Engineer: The target is a CsbD-like domain-containing protein from Pseudomonadota, or possibly one domain of it: MNWDQVKGNWKQVKGKAQQMWGDITDDELDVIEGKREELVGRLQAKYGYTKEKAEEEADGWVQKL

The starting antibody Fv, numbered sequentially along each chain, is: VH: EVQLQQSGAELVKPGASVKLSCTASGFSFTNTPAHWVKQRPEQGLEWIGRIYPYSGKTRYDPKFQGKATITADTSSNSAYLQVSSLTSEDTAVYYCARDSERFPGMAYWGQGTSVTVSS VL: DIQMTQTTSSLSASLGDRVTISCRASQDIGRAVNWYQQKPDGTVKLLIYYASRLQSGVPSRFSGSGSGTDYSLTISNLEQEDVATYFCQQGRDVIDTFGGGTKLEIK

The predicted pose of the binder on its target:
């Protein structure tokens, strides 16, 4: 998928995001709504990543979807 | 159970190249990063780099840029490390490692592959 | 790049002791630190992620703590199987780095 597809299909893929990043809560998944910058910000907050690291992780994850 | 099986020990000459393999079993090959880590005799662990298997995107420690090449083959559930222009400084054990699907961190490790560069 | 320093390269302790292994980052790493155990046979496993989270299957006598630049791994009630080298590693930046390692022996 690309990020436009992830945003449009968030209900279907948000469980896979939580499998990948188990510290992200259900409430946080609802806030993310498949938006790249929201996921990136949550990865920074939950895992201590720099923005660049979180972008690599998020973009890498989307690639297989 | 997850297992990472690495290829066997290598004895190679200076100036040659070597290609090491790491094959996952016990789970589907996922999009979690595959890492390679170097350990010289009696030394610590050095992170070489990682690959995201489906995109093929890589990141290397600058010390290994141009020296190491990391690839993946999703159809064989494998990752590879090629080390080129071998010198005695490349004599080491090389580990592959994979992140978990639940958190960042190298949760699964292979047994290591010993590479000896001798003239 | 971020440097990780383990100033103690080796230490000896007795069975049942509590030991603390320190790791210092060259800059704030936001608790993005992991701890690994390497047994004498070369086997490596993850113990702790995100500074203090215990990996599945790791005994509860292992714990991690710290913030900012200063982090530690604590082993309570030391057992013979804990003879190993312990490495910290930062995952905050795109380049991962390990500390130099701390070799633990039992006297």
């Amino acid at each position: 998928m690309n990020w436009d597809q992830v945003k449009g299909n968030w209900k279907q893929v948000k469980g896979k995001a939580q499998q990948m990043w188990g510290d992200i809560t259900d409430d946080e998944l609802d806030v993310i709504e498949g938006k790249r910058e929201e996921l990136v910000g949550r990865l920074q907050a939950k895992y201590g990543y720099t923005k660049e690291k979180a972008e690599e992780e998020a973009d890498g994850w989307v690639q297989k979807l | 159970e997850v297992q990472l099986q690495q290829s066997g020990a290598e004895l190679v000459k200076p100036g040659a190249s070597v290609k090491l393999s790491c094959t996952a079993s016990g789970f589907s090959f996922t999009n979690t990063p595959a890492h390679w880590v170097k350990q010289r005799p009696e030394q610590g662990l050095e992170w070489i780099g990682r690959i995201y298997p489906y995109s093929g995107k890589t990141r290397y420690d600058p010390k290994f840029q141009g020296k190491a090449t990391i690839t993946a083959d999703t159809s064989s559930n494998s990752a590879y490390l090629q080390v080129s222009s071998l010198t005695s400084e490349d004599t080491a054990v090389y580990y592959c490692a994979r992140d978990s699907e639940r958190f960042p961190g190298m949760a699964y490790w292979g047994q290591g592959t010993s590479v000896t560069v001798s003239s | 790049d971020i440097q990780m320093t383990q100033t103690t390269s080796s230490l000896s302790a007795s069975l049942g002791d509590r030991v603390t292994i320190s790791c210092r980052a060259s800059q704030d790493i936001g608790r993005a630190v992991n701890w690994y155990q390497q047994k004498p046979d070369g086997t490596v496993k993850l113990l702790i992620y995100y500074a203090s989270r215990l990996q599945s299957g790791v005994p509860s006598r292992f714990s991690g703590s710290g913030s900012g630049t200063d982090y530690s791994l604590t082993i309570s009630n030391l057992e013979q199987e804990d003879v190993a080298t312990y490495f910290c590693q930062q995952g905050r930046d795109v380049i991962d780095t390990f500390g130099g390692g701390t070799k633990l022996e039992i006297k």

Analyst: None of these binders has been made or assayed, so every structure and binding effect is a prediction.

Engineer: What does VH P104A do in the first round?

Analyst: It is predicted to destabilize the complex. Pro104, in CDR-H3, rests against target Tyr47 and Tyr49, whereas alanine only grazes target Met20 and Glu57. The pose shifts, and VH Tyr52 loses its hydrogen bond to target Glu57. The proline ring probably gives the tyrosines a rigid surface that a methyl group cannot, so it stays.

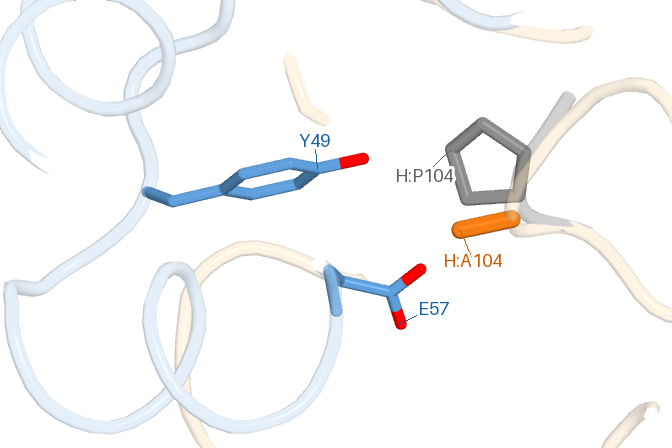
VH P104A near target Tyr49 and Glu57, with the old binder laid onto the new pose, the old side chain gray, the new one orange and target residues blue. These views use one predicted model apiece and draw its polar contacts as dashes; the text goes by what most predictions agree on, which may be fewer bonds.

Engineer: How about VH S55Q+R59G with VL D93L?

Analyst: That is a far poorer predicted binder, with no reliable pose. In the starting design, VH Ser55 touches target Gln63, VH Arg59 forms salt bridges with target Glu52 and Glu56, and the VL Asp93 backbone bonds to target Lys53. Removing the arginine's charge may contribute, but the mutations cannot be separated.

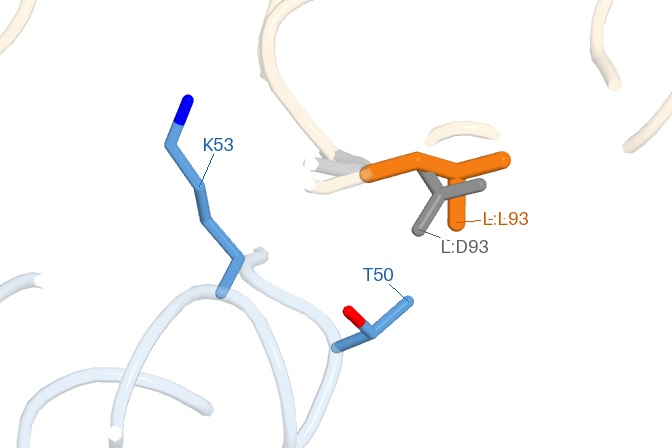
VL D93L with target Thr50 and Lys53.

Engineer: And VH R102P?

Analyst: Predicted binding is essentially unchanged. This CDR-H3 arginine only skims target Gln19, Met20 and Gly22, and proline settles against Gly22. The long charged side chain seems to add little, though with no gain the working design keeps it.

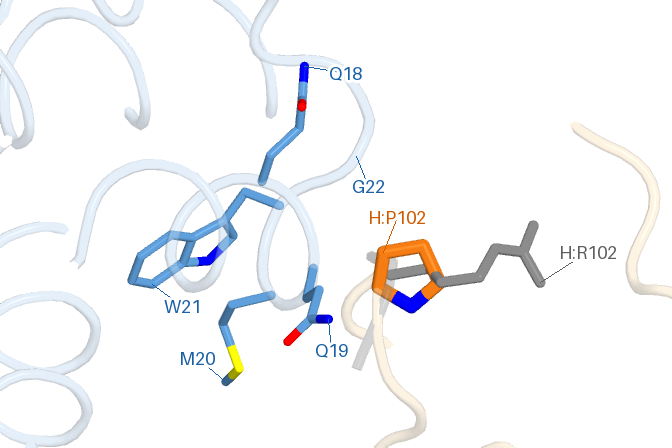
VH R102P beside target residues Gln18 through Gly22.

Engineer: What happens with VH Y52M?

Analyst: It is expected neither to help nor to hurt. Tyr52, in CDR-H2, hydrogen-bonds to target Glu57 and lies against that residue and Gly60, while methionine makes only glancing contact. A new salt bridge from VH Lys57 to target Glu56 may compensate. The tyrosine is retained.

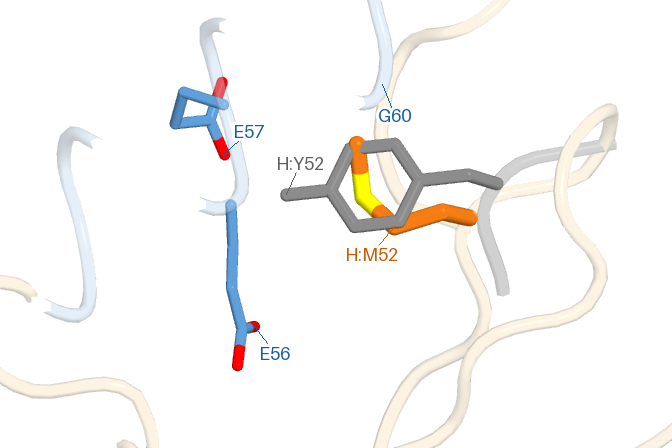
VH Y52M with target Glu56, Glu57 and Gly60.

Engineer: What about VL D96G?

Analyst: It is expected to hurt. Asp96, in CDR-L3, forms a salt bridge with target Lys53, and glycine makes no lasting contact. That lysine also sits near the positive VH Arg50, so the aspartate plausibly balances the local charge. Without it, VH Arg50 loses contact with the lysine too.

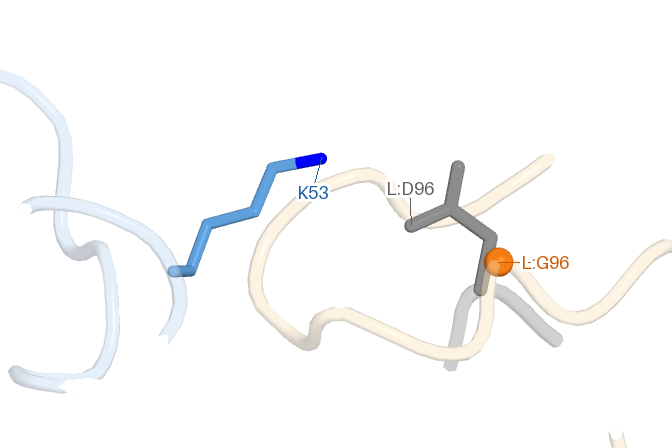
VL D96G with target Lys53.

Engineer: Suppose we combine VH R59H with VL G91Y+V94K.

Analyst: The set is predicted to destabilize the complex. VL Tyr91 adds a hydrogen bond to the target Tyr47 backbone and contact with target Tyr49. VL Lys94 pairs with target Glu52 but gives up valine's contact with target Lys53. Meanwhile, VH His59 offers only a hydrogen bond to target Glu56 in place of arginine's salt bridges, and VH Arg50 loses its own bridge to that glutamate. The new contacts apparently fail to cover the losses.

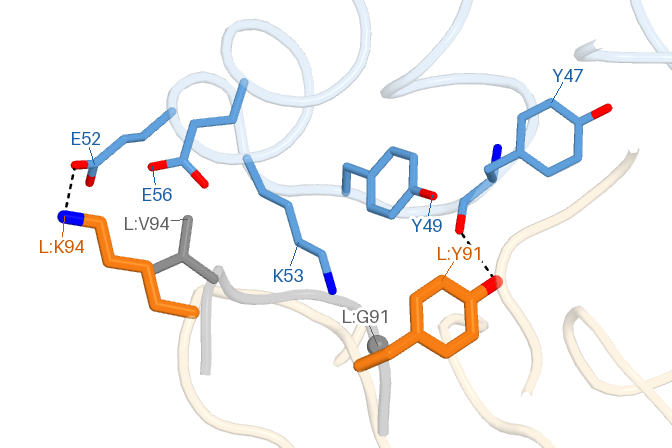
VL V94K and G91Y with target Tyr47, Tyr49, Glu52, Lys53 and Glu56.

Engineer: How does VH R102W with VL A32W+V94W fare?

Analyst: It is expected to hurt badly, and no dependable pose emerges. VH Arg102 is peripheral, but VL Ala32 sits against target Gly48, and VL Val94 against target Glu52, Lys53 and Glu56. Tryptophan may be too bulky for those close-fitting sites, though no single mutation can be blamed.

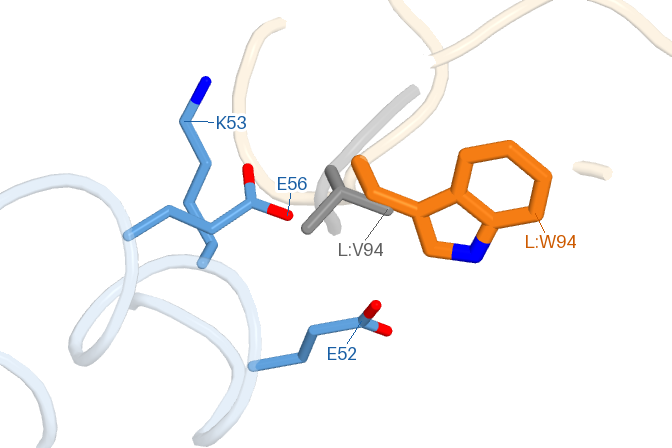
VL V94W with target Glu52, Lys53 and Glu56.

Engineer: What does VH R50F do on its own?

Analyst: It is predicted to destabilize the complex severely, leaving no credible pose. Arg50, in CDR-H2, lies along target Lys53 and forms a salt bridge with target Glu56. Phenylalanine removes the repulsion from the lysine but cannot pair with the glutamate, which suggests that the salt bridge matters more.

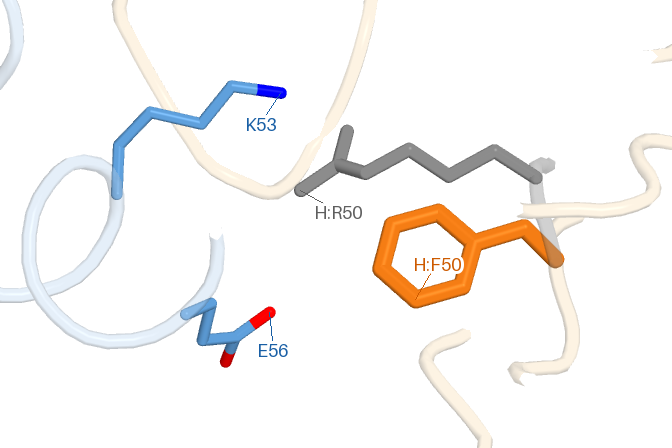
VH R50F with target Lys53 and Glu56.

Engineer: And VL R92L?

Analyst: That gives a much poorer predicted binder, whose placement is uncertain. Arg92, in CDR-L3, lies on the target's Gly48–Thr50 loop, bonding through its side chain to the Gly48 backbone and through its backbone to Thr50. Leucine could keep the backbone bonds in principle, so arginine's reach and hydrogen-bond donors are probably what is missed.

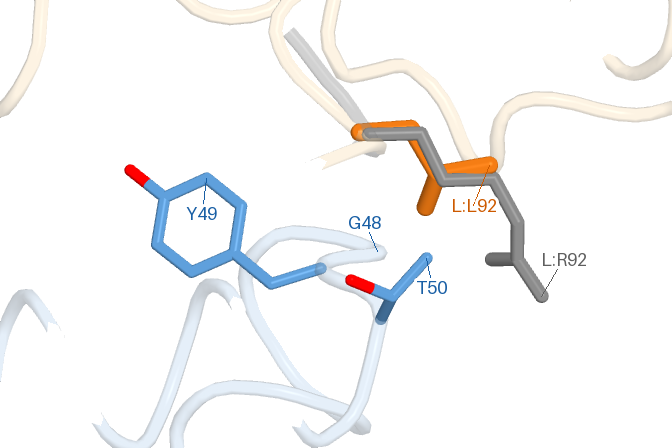
VL R92L with target Gly48, Tyr49 and Thr50.

Engineer: What comes of VH F103G?

Analyst: It is predicted to stabilize the complex, and it enters the working design. Phe103, in CDR-H3, only brushes target Met20, and glycine lightly touches Met20 and Tyr47. The contacts do not explain the gain. Perhaps shedding a little-used ring lets the loop settle more easily.

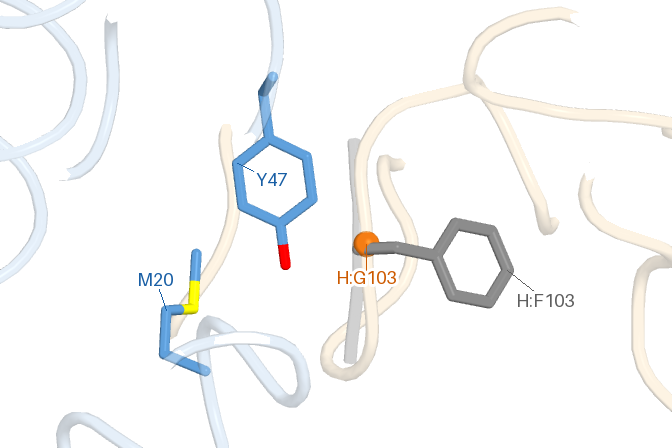
VH F103G with target Met20 and Tyr47.

Engineer: From there, what about VH F29S+G103F with VL V33L?

Analyst: The result is a poorer predicted binder. Neither VH 29 nor VL 33 holds a steady target contact before or after, and the restored VH Phe103 again just grazes target Met20. VH Thr32 loses its packing on Met20, and VL Ala32 on target Gly48. This fits the previous round, although the other mutations could also disturb their loops. VH Gly103 stays.

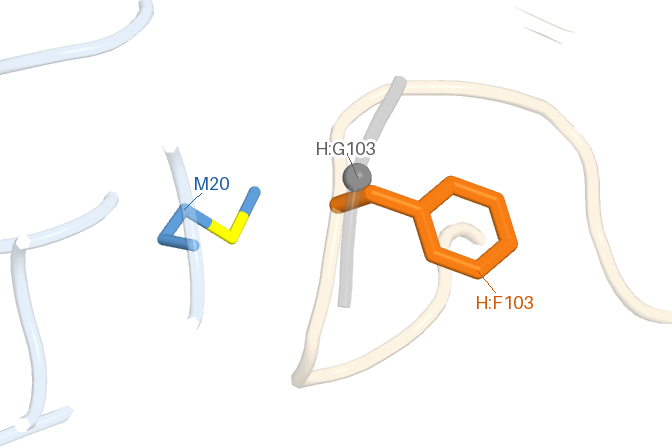
VH G103F near target Met20, with the old binder laid onto the new pose.

Engineer: How does VL R53F compare with the working design?

Analyst: It is expected to hurt a great deal. Arg53, in CDR-L2, rests on target Asp23 and forms a salt bridge with it, while phenylalanine hardly reaches it. This acidic loop residue appears to need a positive partner.

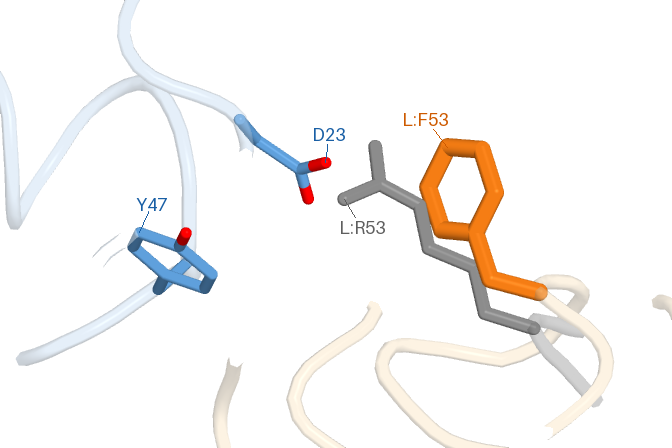
VL R53F with target Asp23 and Tyr47.

Engineer: What about VH R50Y+G103N with VL A32M?

Analyst: Together they are predicted to destabilize the complex strongly. VH Tyr50 hydrogen-bonds to target Lys53 and Glu56, but the salt bridge is gone. VH Asn103 only skims target Met20, and VL Met32 contacts target Tyr47 and Tyr49 instead of Gly48. Backbone bonds from VL Gly91 to target Lys53 and from VL Arg92 to target Thr50 are lost. The blame is uncertain, but both aromatic replacements of VH Arg50 accompany large predicted losses.

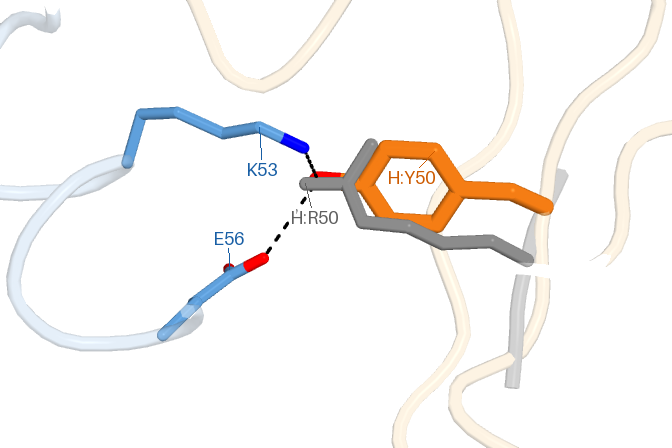
VH R50Y with target Lys53 and Glu56.

Engineer: What is the effect of VH E101G with VL G30S+R31K?

Analyst: This is a better predicted binder, and all three mutations join the working design. Their own contacts hardly change: VH 101 still skims target Gln19, Met20 and Trp21, VL 30 grazes target Gly48, and VL 31 has no steady partner. Nearby, VH Arg102 gains a backbone-to-backbone hydrogen bond with target Gly22, and VL Arg92 packs against target Thr50. The benefit may come from loop adjustments, with no one mutation shown to be responsible.

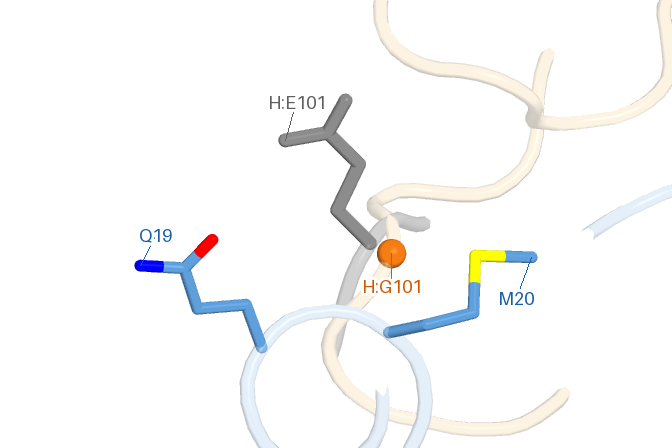
VH E101G with target Gln19 and Met20.

Engineer: And VL A32R on that background?

Analyst: It is expected to hurt considerably. The CDR-L1 alanine fits against target Gly48, whereas arginine reaches target Tyr47 and Tyr49 and bonds to the Tyr47 backbone. Elsewhere, VH Arg102 loses its bond to target Gly22, and VH Asn31 its bond to target Trp61. A long side chain here probably nudges the partners out of register, consistent with the rounds containing tryptophan and methionine.

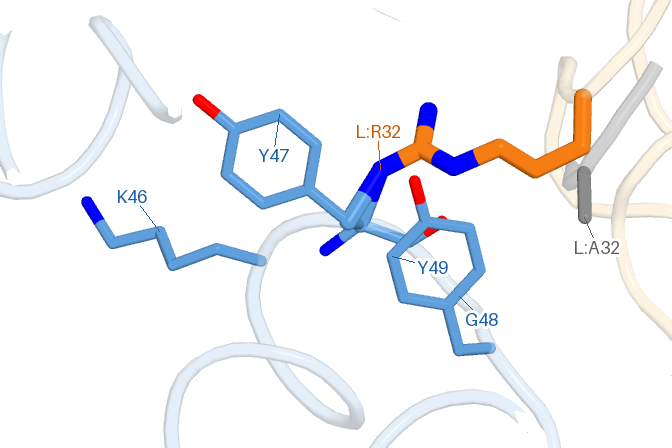
VL A32R with target Lys46, Tyr47, Gly48 and Tyr49.

Engineer: How about VH K57S+R59Y with VL G91D?

Analyst: That combination is a poorer predicted binder. VH Ser57 loses lysine's contact with target Glu56, and VH Tyr59 touches that glutamate without arginine's salt bridges to it and Glu52. VL Asp91 keeps the backbone bond to target Lys53. Stripping positive charge from beside an acidic patch is a plausible cause.

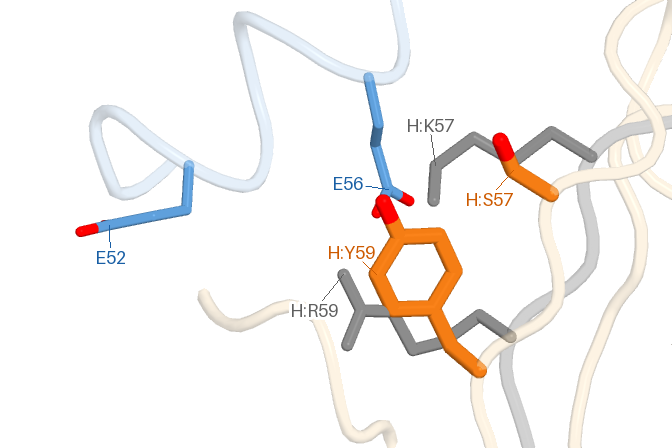
VH R59Y and K57S with target Glu52 and Glu56.

Engineer: What does VH R59L do alone?

Analyst: It is predicted to destabilize the complex. Leucine loses the salt bridges to target Glu52 and Glu56 and scarcely touches the latter, which VH Lys57 also lets go. This isolates position 59 and supports a need for positive charge, since the glycine, histidine and tyrosine variants also fall short.

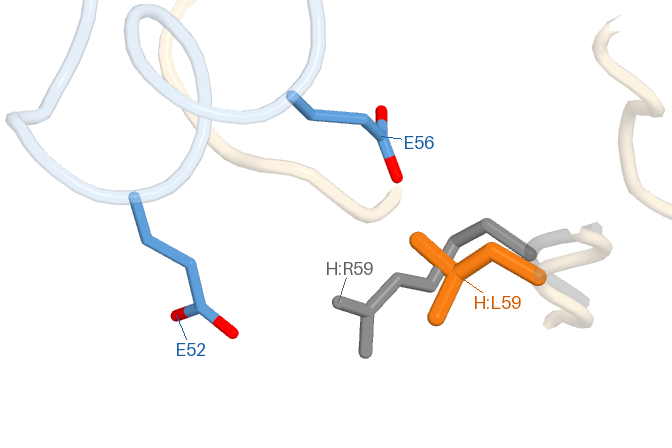
VH R59L with target Glu52 and Glu56.

Engineer: Which design is best overall?

Analyst: The one carrying VH E101G+F103G and VL G30S+R31K. It is a far better predicted binder than the start, with moderate confidence in its modelled interface. Its sequence is: VH: EVQLQQSGAELVKPGASVKLSCTASGFSFTNTPAHWVKQRPEQGLEWIGRIYPYSGKTRYDPKFQGKATITADTSSNSAYLQVSSLTSEDTAVYYCARDSGRGPGMAYWGQGTSVTVSS VL: DIQMTQTTSSLSASLGDRVTISCRASQDISKAVNWYQQKPDGTVKLLIYYASRLQSGVPSRFSGSGSGTDYSLTISNLEQEDVATYFCQQGRDVIDTFGGGTKLEIK

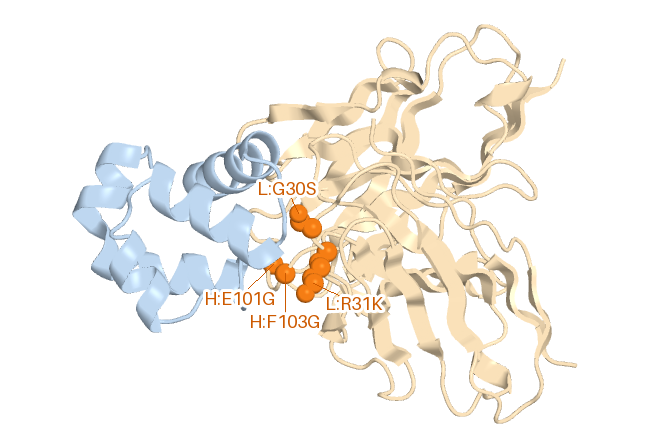
The whole final complex, with the target pale blue, the binder pale orange and side chains that differ from the start as orange spheres.

Engineer: So what does this target want from a binder?

Analyst: The predictions favor matched charges: VH Arg50 and Arg59 at the helix bearing target Glu52 and Glu56, VL Asp96 opposite target Lys53, and VL Arg53 opposite target Asp23. Around the target's Tyr47–Thr50 stretch, they favor VL Arg92 for hydrogen bonding, VH Pro104 for packing and a small residue such as alanine at VL 32.

In CDR-H3 they favor glycine over phenylalanine at VH 103, and glycine at VH 101 as part of its combination. VH 52 tolerates methionine, and VH 102 proline. They disfavor replacing the paired charges with neutral side chains, or adding bulk at VL 32, even when the replacement makes new contacts.